User: The target is the peptidase M15A C-terminal domain-containing protein from Moraxellaceae.

Target sequence: MDGQVGSAAHFNQWLANSAQQSDVAKYQQYLAQQLGVAAVPPMHELLTTARSWLVCGFAPYQVPPETLWSSMLPTLRLYHALKTQAVLPAHTQIRSVYRNPALNECAGGAPSSKHMANSAIDVWIPDYAPDDPRLAATQDALCQFWLVHGERWNLGLGLYATGAIHLDTQGYRKWGAQHSLGGAACQQMFAGQ

Starting binder: QSVEEELKNPELRKNASKVYKKVKKMFEEETGGPLEVTEEMTELIVKFVKKYGGNYTESEIREVYEKVKRAFYRKFYGIN

This is the structural model for those sequences.
Amino acid sequence: MDGQVGSAAHFNQWLANSAQQSDVAKYQQYLAQQLGVAAVPPMHELLTTARSWLVCGFAPYQVPPETLWSSMLPTLRLYHALKTQAVLPAHTQIRSVYRNPALNECAGGAPSSKHMANSAIDVWIPDYAPDDPRLAATQDALCQFWLVHGERWNLGLGLYATGAIHLDTQGYRKWGAQHSLGGAACQQMFAGQ
Amino acid sequence: QSVEEELKNPELRKNASKVYKKVKKMFEEETGGPLEVTEEMTELIVKFVKKYGGNYTESEIREVYEKVKRAFYRKFYGIN
């Protein structure tokens, strides 16, 4: 029993018994060739599926179909930029990425979910509890980024009560007002909602 | 036996998925945010399904919902 889905140890155990071993290597190489090694997150994070994988009866990791590999490129460029600019802390982790259609439906995801398109990542900061002022400050920095740069990144930004953060590059839009209004930038971003 | 091994049973998994979806909806309506599902929460759902199968009252599902919610707040907020 392993409660640490998304760890290197858990992933490597899964990988040792997985038919996807060759596909993992190919996807990692593809991303490195397109983005440079520094912008490629660990596969044990990037290949995580839905948080509900266990109860839904799916695998905790999945390499997306090859036809969807290029969809991740703009989102990883964005994620790298956010970490390099310290909008996101360097220790931010990816927690949920590709969801095949059956898993997305079981997880309660929308039919138009950008996780099914392999263009969305959900991230979190492990030590930033929902009431931590550092989470609120990070959310405000993300709201500022969305206001100033989000349109050219085509940024879909979601802020959740748990402190999870959704990032995609499939439409300049935002959500999560009820969880993020502590700072001036988030107040401005959600003004008129 | 681990909850992962138990969920290889198709009937158990079918019923657990239905309960999970109901519990998730209740949580999202009450809190406005997504339910982060842990192994402990999955164990609670499986235990419930073993007891009731696919046939339970609103009061019974409310009971497991409250257990899942308590586990969520303990895990992520350090309370309850």

All structures and binding changes here are computational predictions, not experimental observations.

What does the binder mutation G32H do in the first round?

Expert: G32H leaves computed binding about the same. It puts a histidine ring in place of a flexible loop glycine, but neither version has a reliable placement on the target, so there are no contacts to interpret. The starting design remains the parent.

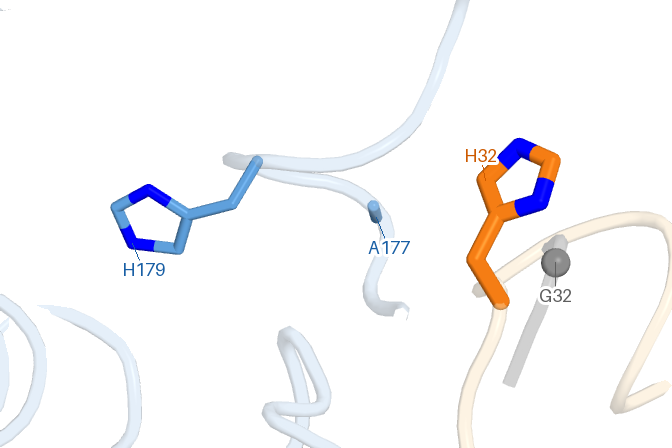
G32H with target Ala177 and His179, showing the old side chain in gray, the new one in orange and target residues in blue. Each close-up shows one of several predicted models, with close polar atoms joined by dashes; the discussion ignores those that don't recur across predictions.

User: What about E43K, in the binder's third helix?

Expert: E43K performs about as well as the parent in silico. The charge flips from negative to positive, yet the binder's position stays uncertain, and the mutation is not kept.

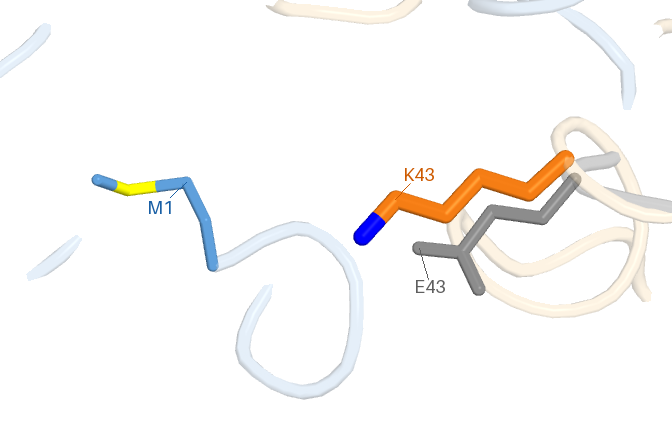
E43K, shown with target Met1.

User: And V3W, in the first helix?

Expert: V3W is predicted to weaken binding and is dropped. A small branched side chain becomes a bulky aromatic one, but neither design docks convincingly, so contacts cannot explain the decline.

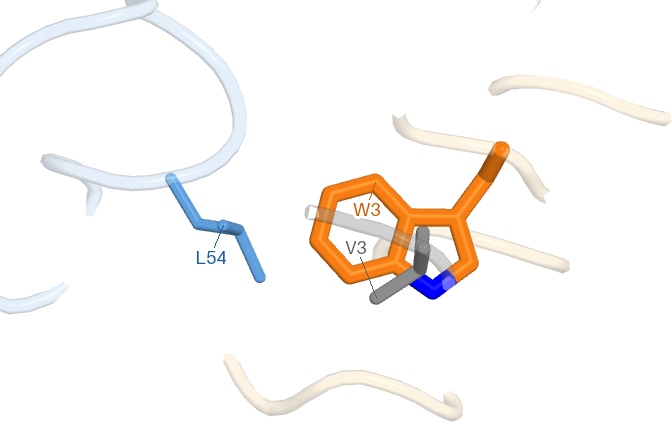
V3W, shown with target Leu54.

User: What happens with E36D, in the loop before the third helix?

Expert: Computed binding is essentially unchanged with E36D. Whereas the parent has no dependable pose, the shorter Asp36 lies against target Arg51 and forms a salt bridge with it. The charges match, but no clear advantage follows, so the parent keeps Glu36.

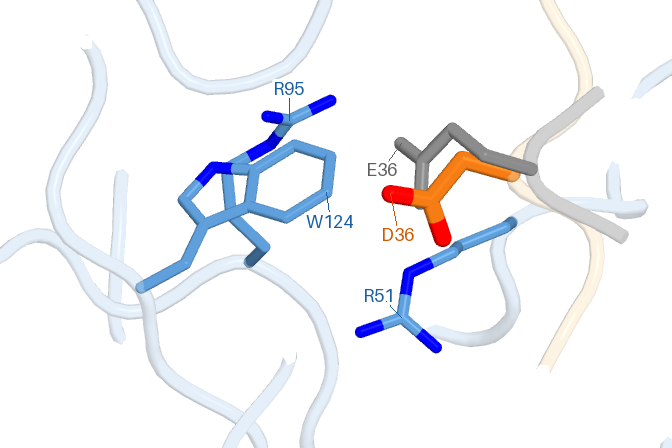
E36D with target Arg51, Arg95 and Trp124.

User: How does R13Q, in the second helix, fare?

Expert: R13Q far outperforms the parent in silico. With Arg13 the binder's placement is uncertain, while Gln13 hydrogen-bonds to the backbone of target Val55 and rests against target Gly57. A neutral amide may fit this stretch of backbone better than a long, charged arginine. This design becomes the parent.

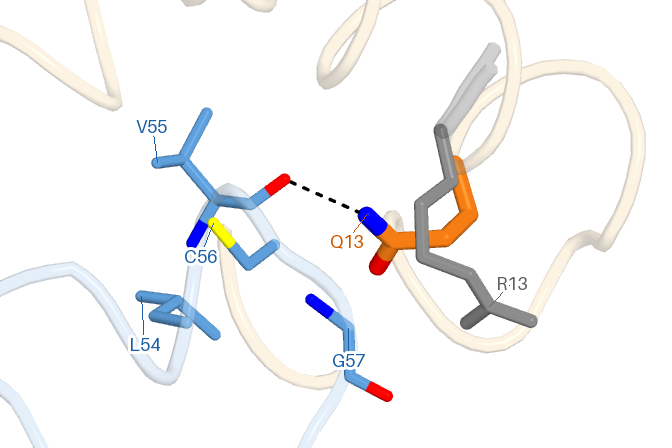
R13Q with target Leu54, Val55, Cys56 and Gly57.

User: What does F72K do in the fourth helix?

Expert: Computed binding goes down sharply with F72K. The parent's Phe72 sits against target Thr162, and with lysine the binder no longer has a credible pose. The ring probably supplies a nonpolar surface that a flexible, charged side chain cannot replace. Phe72 stays.

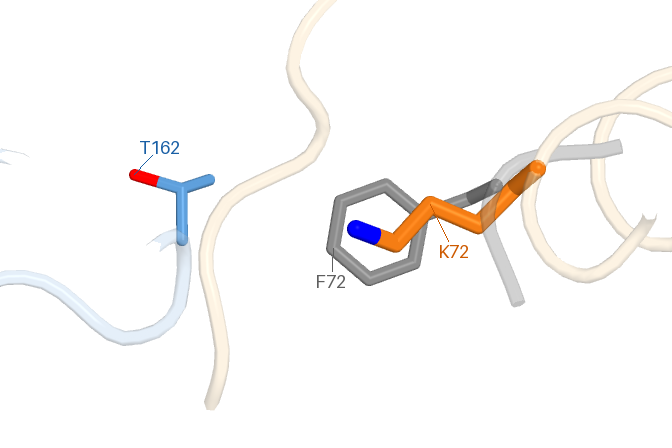
F72K, shown with target Thr162.

User: And the loop mutation V37L?

Expert: V37L underperforms in silico and is set aside. Binder Val37 contacts target Ser52, and leucine also reaches target Val55. Elsewhere, binder Gln13 gains a hydrogen bond to the backbone of target Cys56, but binder Thr42 loses its packing against target Leu54 and Val55. The longer side chain may nudge the third helix away from that patch.

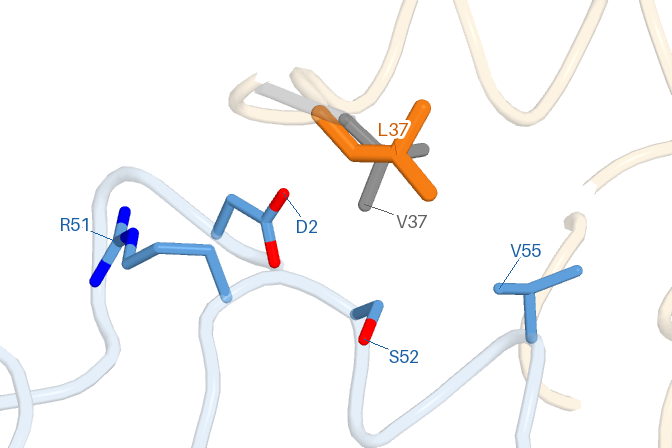
V37L with target Asp2, Arg51, Ser52 and Val55.

User: What comes of E36A?

Expert: E36A is predicted to weaken binding. In the current parent, Glu36 forms salt bridges with target Arg51 and Arg95, hydrogen-bonds to target Thr162, and packs against Arg51 and Thr162. Alanine retains only the Thr162 packing. This basic patch appears to favor an acid, consistent with aspartate being tolerated earlier. The binder keeps Glu36.

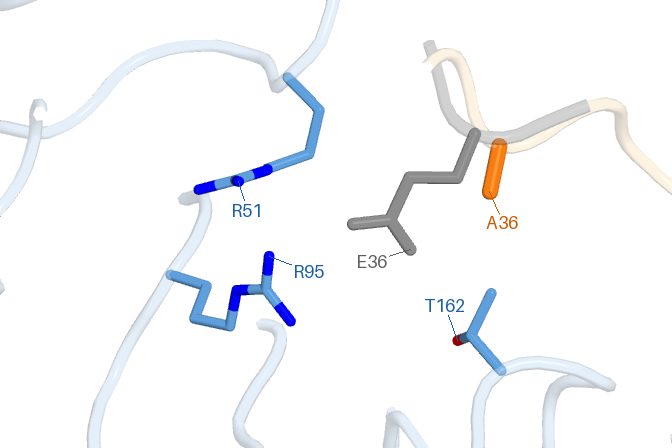
E36A with target Arg51, Arg95 and Thr162.

User: How about S17V, in the second helix?

Expert: With S17V, computed binding goes down, so serine stays. Binder Ser17 only grazes target Val55, Cys56 and Cys106, whereas valine packs against Cys106. Binder Glu39 picks up target Leu54, and binder Gln13 trades contact with target Gly57 for a hydrogen bond to the Cys56 backbone. However, binder Tyr20 loses contact with target Cys56 and Cys106, suggesting that the added bulk disturbs a more valuable neighbor.

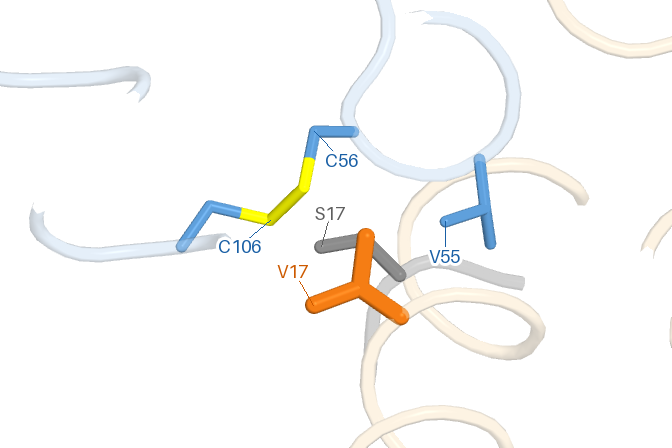
S17V with target Val55, Cys56 and Cys106.

User: Back in the loop, what does V37T do?

Expert: V37T underperforms the parent in silico and is not kept. Threonine resembles valine in shape but is polar, and it exchanges packing against target Ser52 for glancing contact with Asp2, Arg51 and Ser52. Binder Gln13 gains packing and a backbone hydrogen bond at target Cys56. Meanwhile, binder Tyr20 shifts from target Cys56 and Cys106 to Ala107, and binder Lys24 loses its hydrogen bond to that alanine's backbone. Together with V37L, this suggests that both size and nonpolar character matter here.

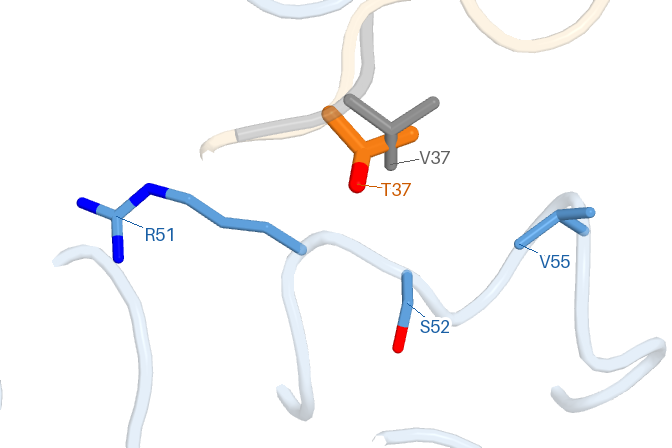
V37T with target Arg51, Ser52 and Val55.

User: What is the outcome of Q13W?

Expert: Q13W is predicted to weaken binding greatly. The binder gives up the amide that bonds to the backbone of target Val55, and its placement becomes uncertain. Arginine and tryptophan both do far worse than glutamine, so the site seems to need a polar group of modest size. The parent retains Gln13.

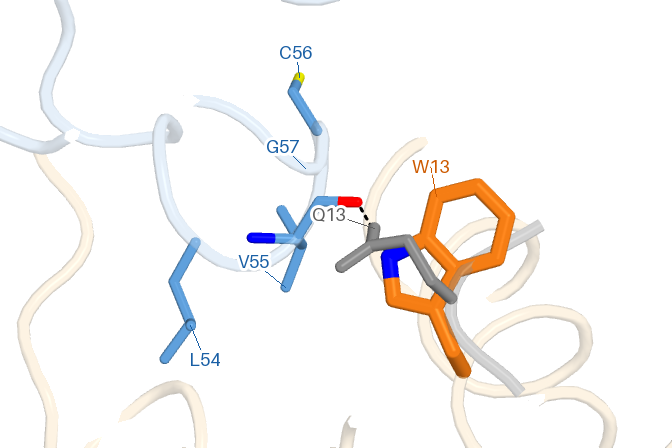
Q13W with target Leu54, Val55, Cys56 and Gly57.

User: And Y20E, further along the second helix?

Expert: Y20E sends computed binding steeply down and is discarded. Binder Tyr20 spreads across target Ser52, Val55, Cys56 and Cys106, while the glutamate variant finds no reliable pose. Removing a broad ring and bringing a charge to this largely nonpolar surface could both contribute.

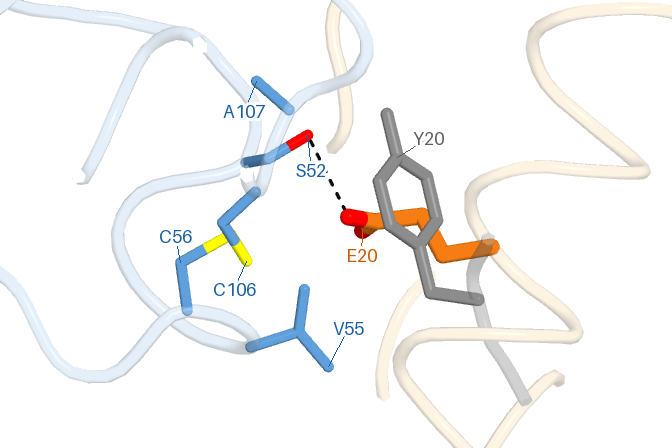
Y20E with target Ser52, Val55, Cys56, Cys106 and Ala107.

User: What does K24R do in the same helix?

Expert: K24R sends computed binding steeply up. Both side chains lie against target Ala107 and Gly108, but lysine hydrogen-bonds to the backbone of Ala107 and arginine to that of target Cys106. Arginine's longer reach and flat guanidinium group may give better geometry, though so modest a contact change does not fully explain the size of the gain. The new parent carries R13Q and K24R.

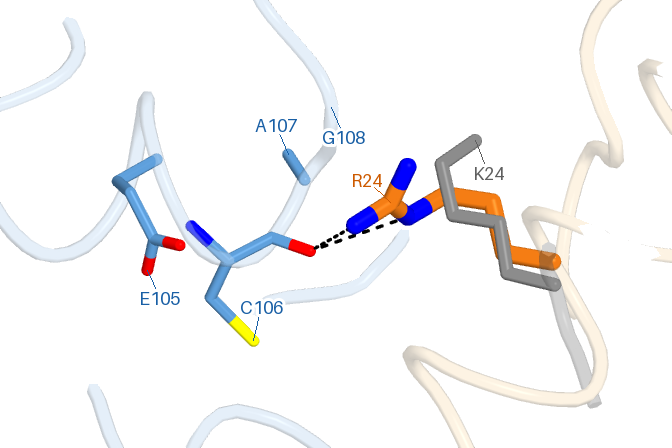
K24R with target Glu105, Cys106, Ala107 and Gly108.

User: How does I45Y, in the third helix, compare?

Expert: In silico, I45Y underperforms the parent, which stays as it is. Binder Ile45 packs against target Val55, which tyrosine only brushes. Binder Thr42 also loses that valine, although binder Gln13 gains a hydrogen bond to the backbone of target Cys56. The large ring probably fits poorly where an aliphatic side chain sits snugly.

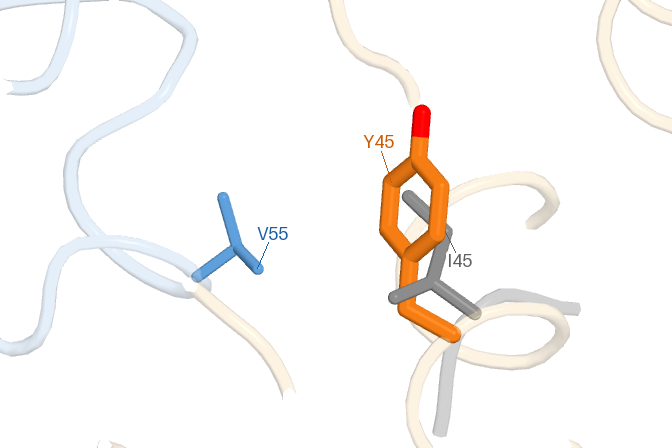
I45Y, shown with target Val55.

User: What about Y20F?

Expert: Y20F makes no appreciable difference to computed binding. Like tyrosine, phenylalanine covers target Ser52, Val55, Cys56 and Cys106. Set beside Y20E, this implies that the ring matters and the hydroxyl is dispensable. The parent keeps Tyr20.

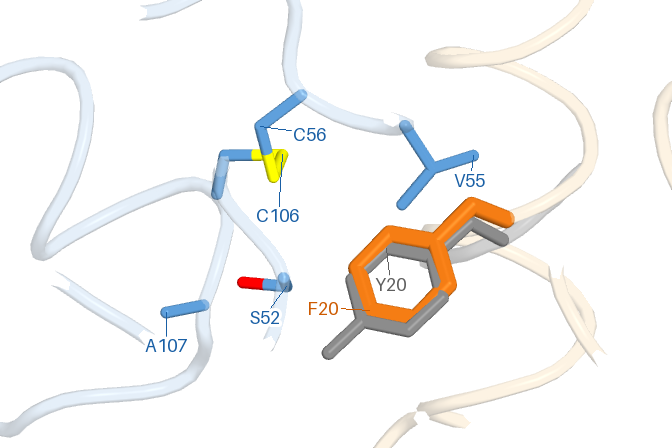
Y20F with target Ser52, Val55, Cys56, Cys106 and Ala107.

User: And Y77F, in the fourth helix?

Expert: Y77F is predicted to strengthen binding and is carried forward. Binder Tyr77 contacts target Pro130 and hydrogen-bonds to the backbone of target Ala161. Phenylalanine gives up that bond but packs against both residues. Burying a hydroxyl means stripping away its water, so close nonpolar contact may be worth more here than the hydrogen bond.

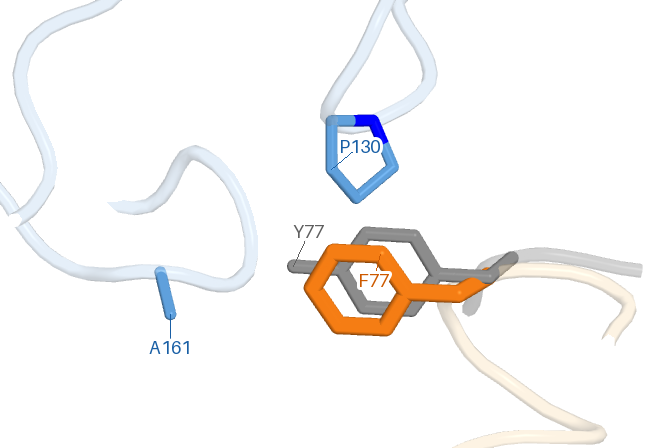
Y77F with target Pro130 and Ala161.

User: Which design ranks best overall, and what does this target want from a binder?

Expert: The best combines R13Q, K24R and Y77F, and far outperforms the starting design in silico.

Its sequence: QSVEEELKNPELQKNASKVYKKVRKMFEEETGGPLEVTEEMTELIVKFVKKYGGNYTESEIREVYEKVKRAFYRKFFGIN

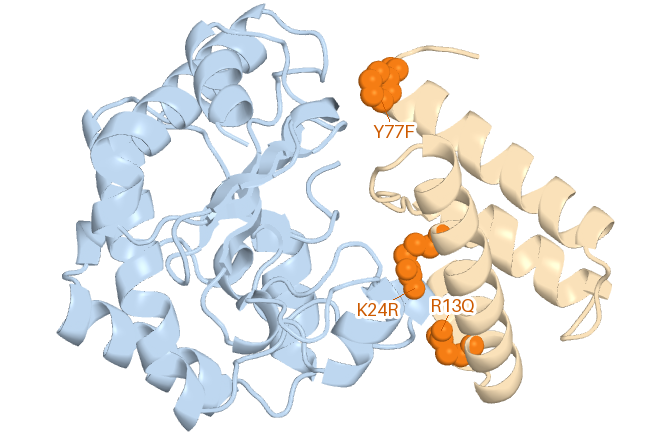
The whole final complex, with the target in pale blue, the binder in pale orange and the side chains that differ from the start as orange spheres.

Along the binder's second helix, the predictions favor glutamine at 13 and arginine at 24, which hydrogen-bond to the target backbone at Val55 and Cys106 respectively. Between them, they favor a small serine at 17 and an aromatic ring at 20, either tyrosine or phenylalanine.

In the binder's loop, they favor an acid at 36 facing target Arg51 and Arg95, with a compact, nonpolar valine at 37. In the third helix, binder Thr42 and Ile45 cover target Val55. In the fourth, phenylalanine suits position 72, against target Thr162, and position 77, against target Pro130 and Ala161.

The predictions argue against very large side chains at binder position 13, added bulk at 17, 37 or 45, a polar side chain at 37, removing the acid at 36, and replacing the rings at 20 or 72 with charges. Several variants gain contacts yet underperform in silico while losing others, so a new contact has to be weighed against the packing it disturbs.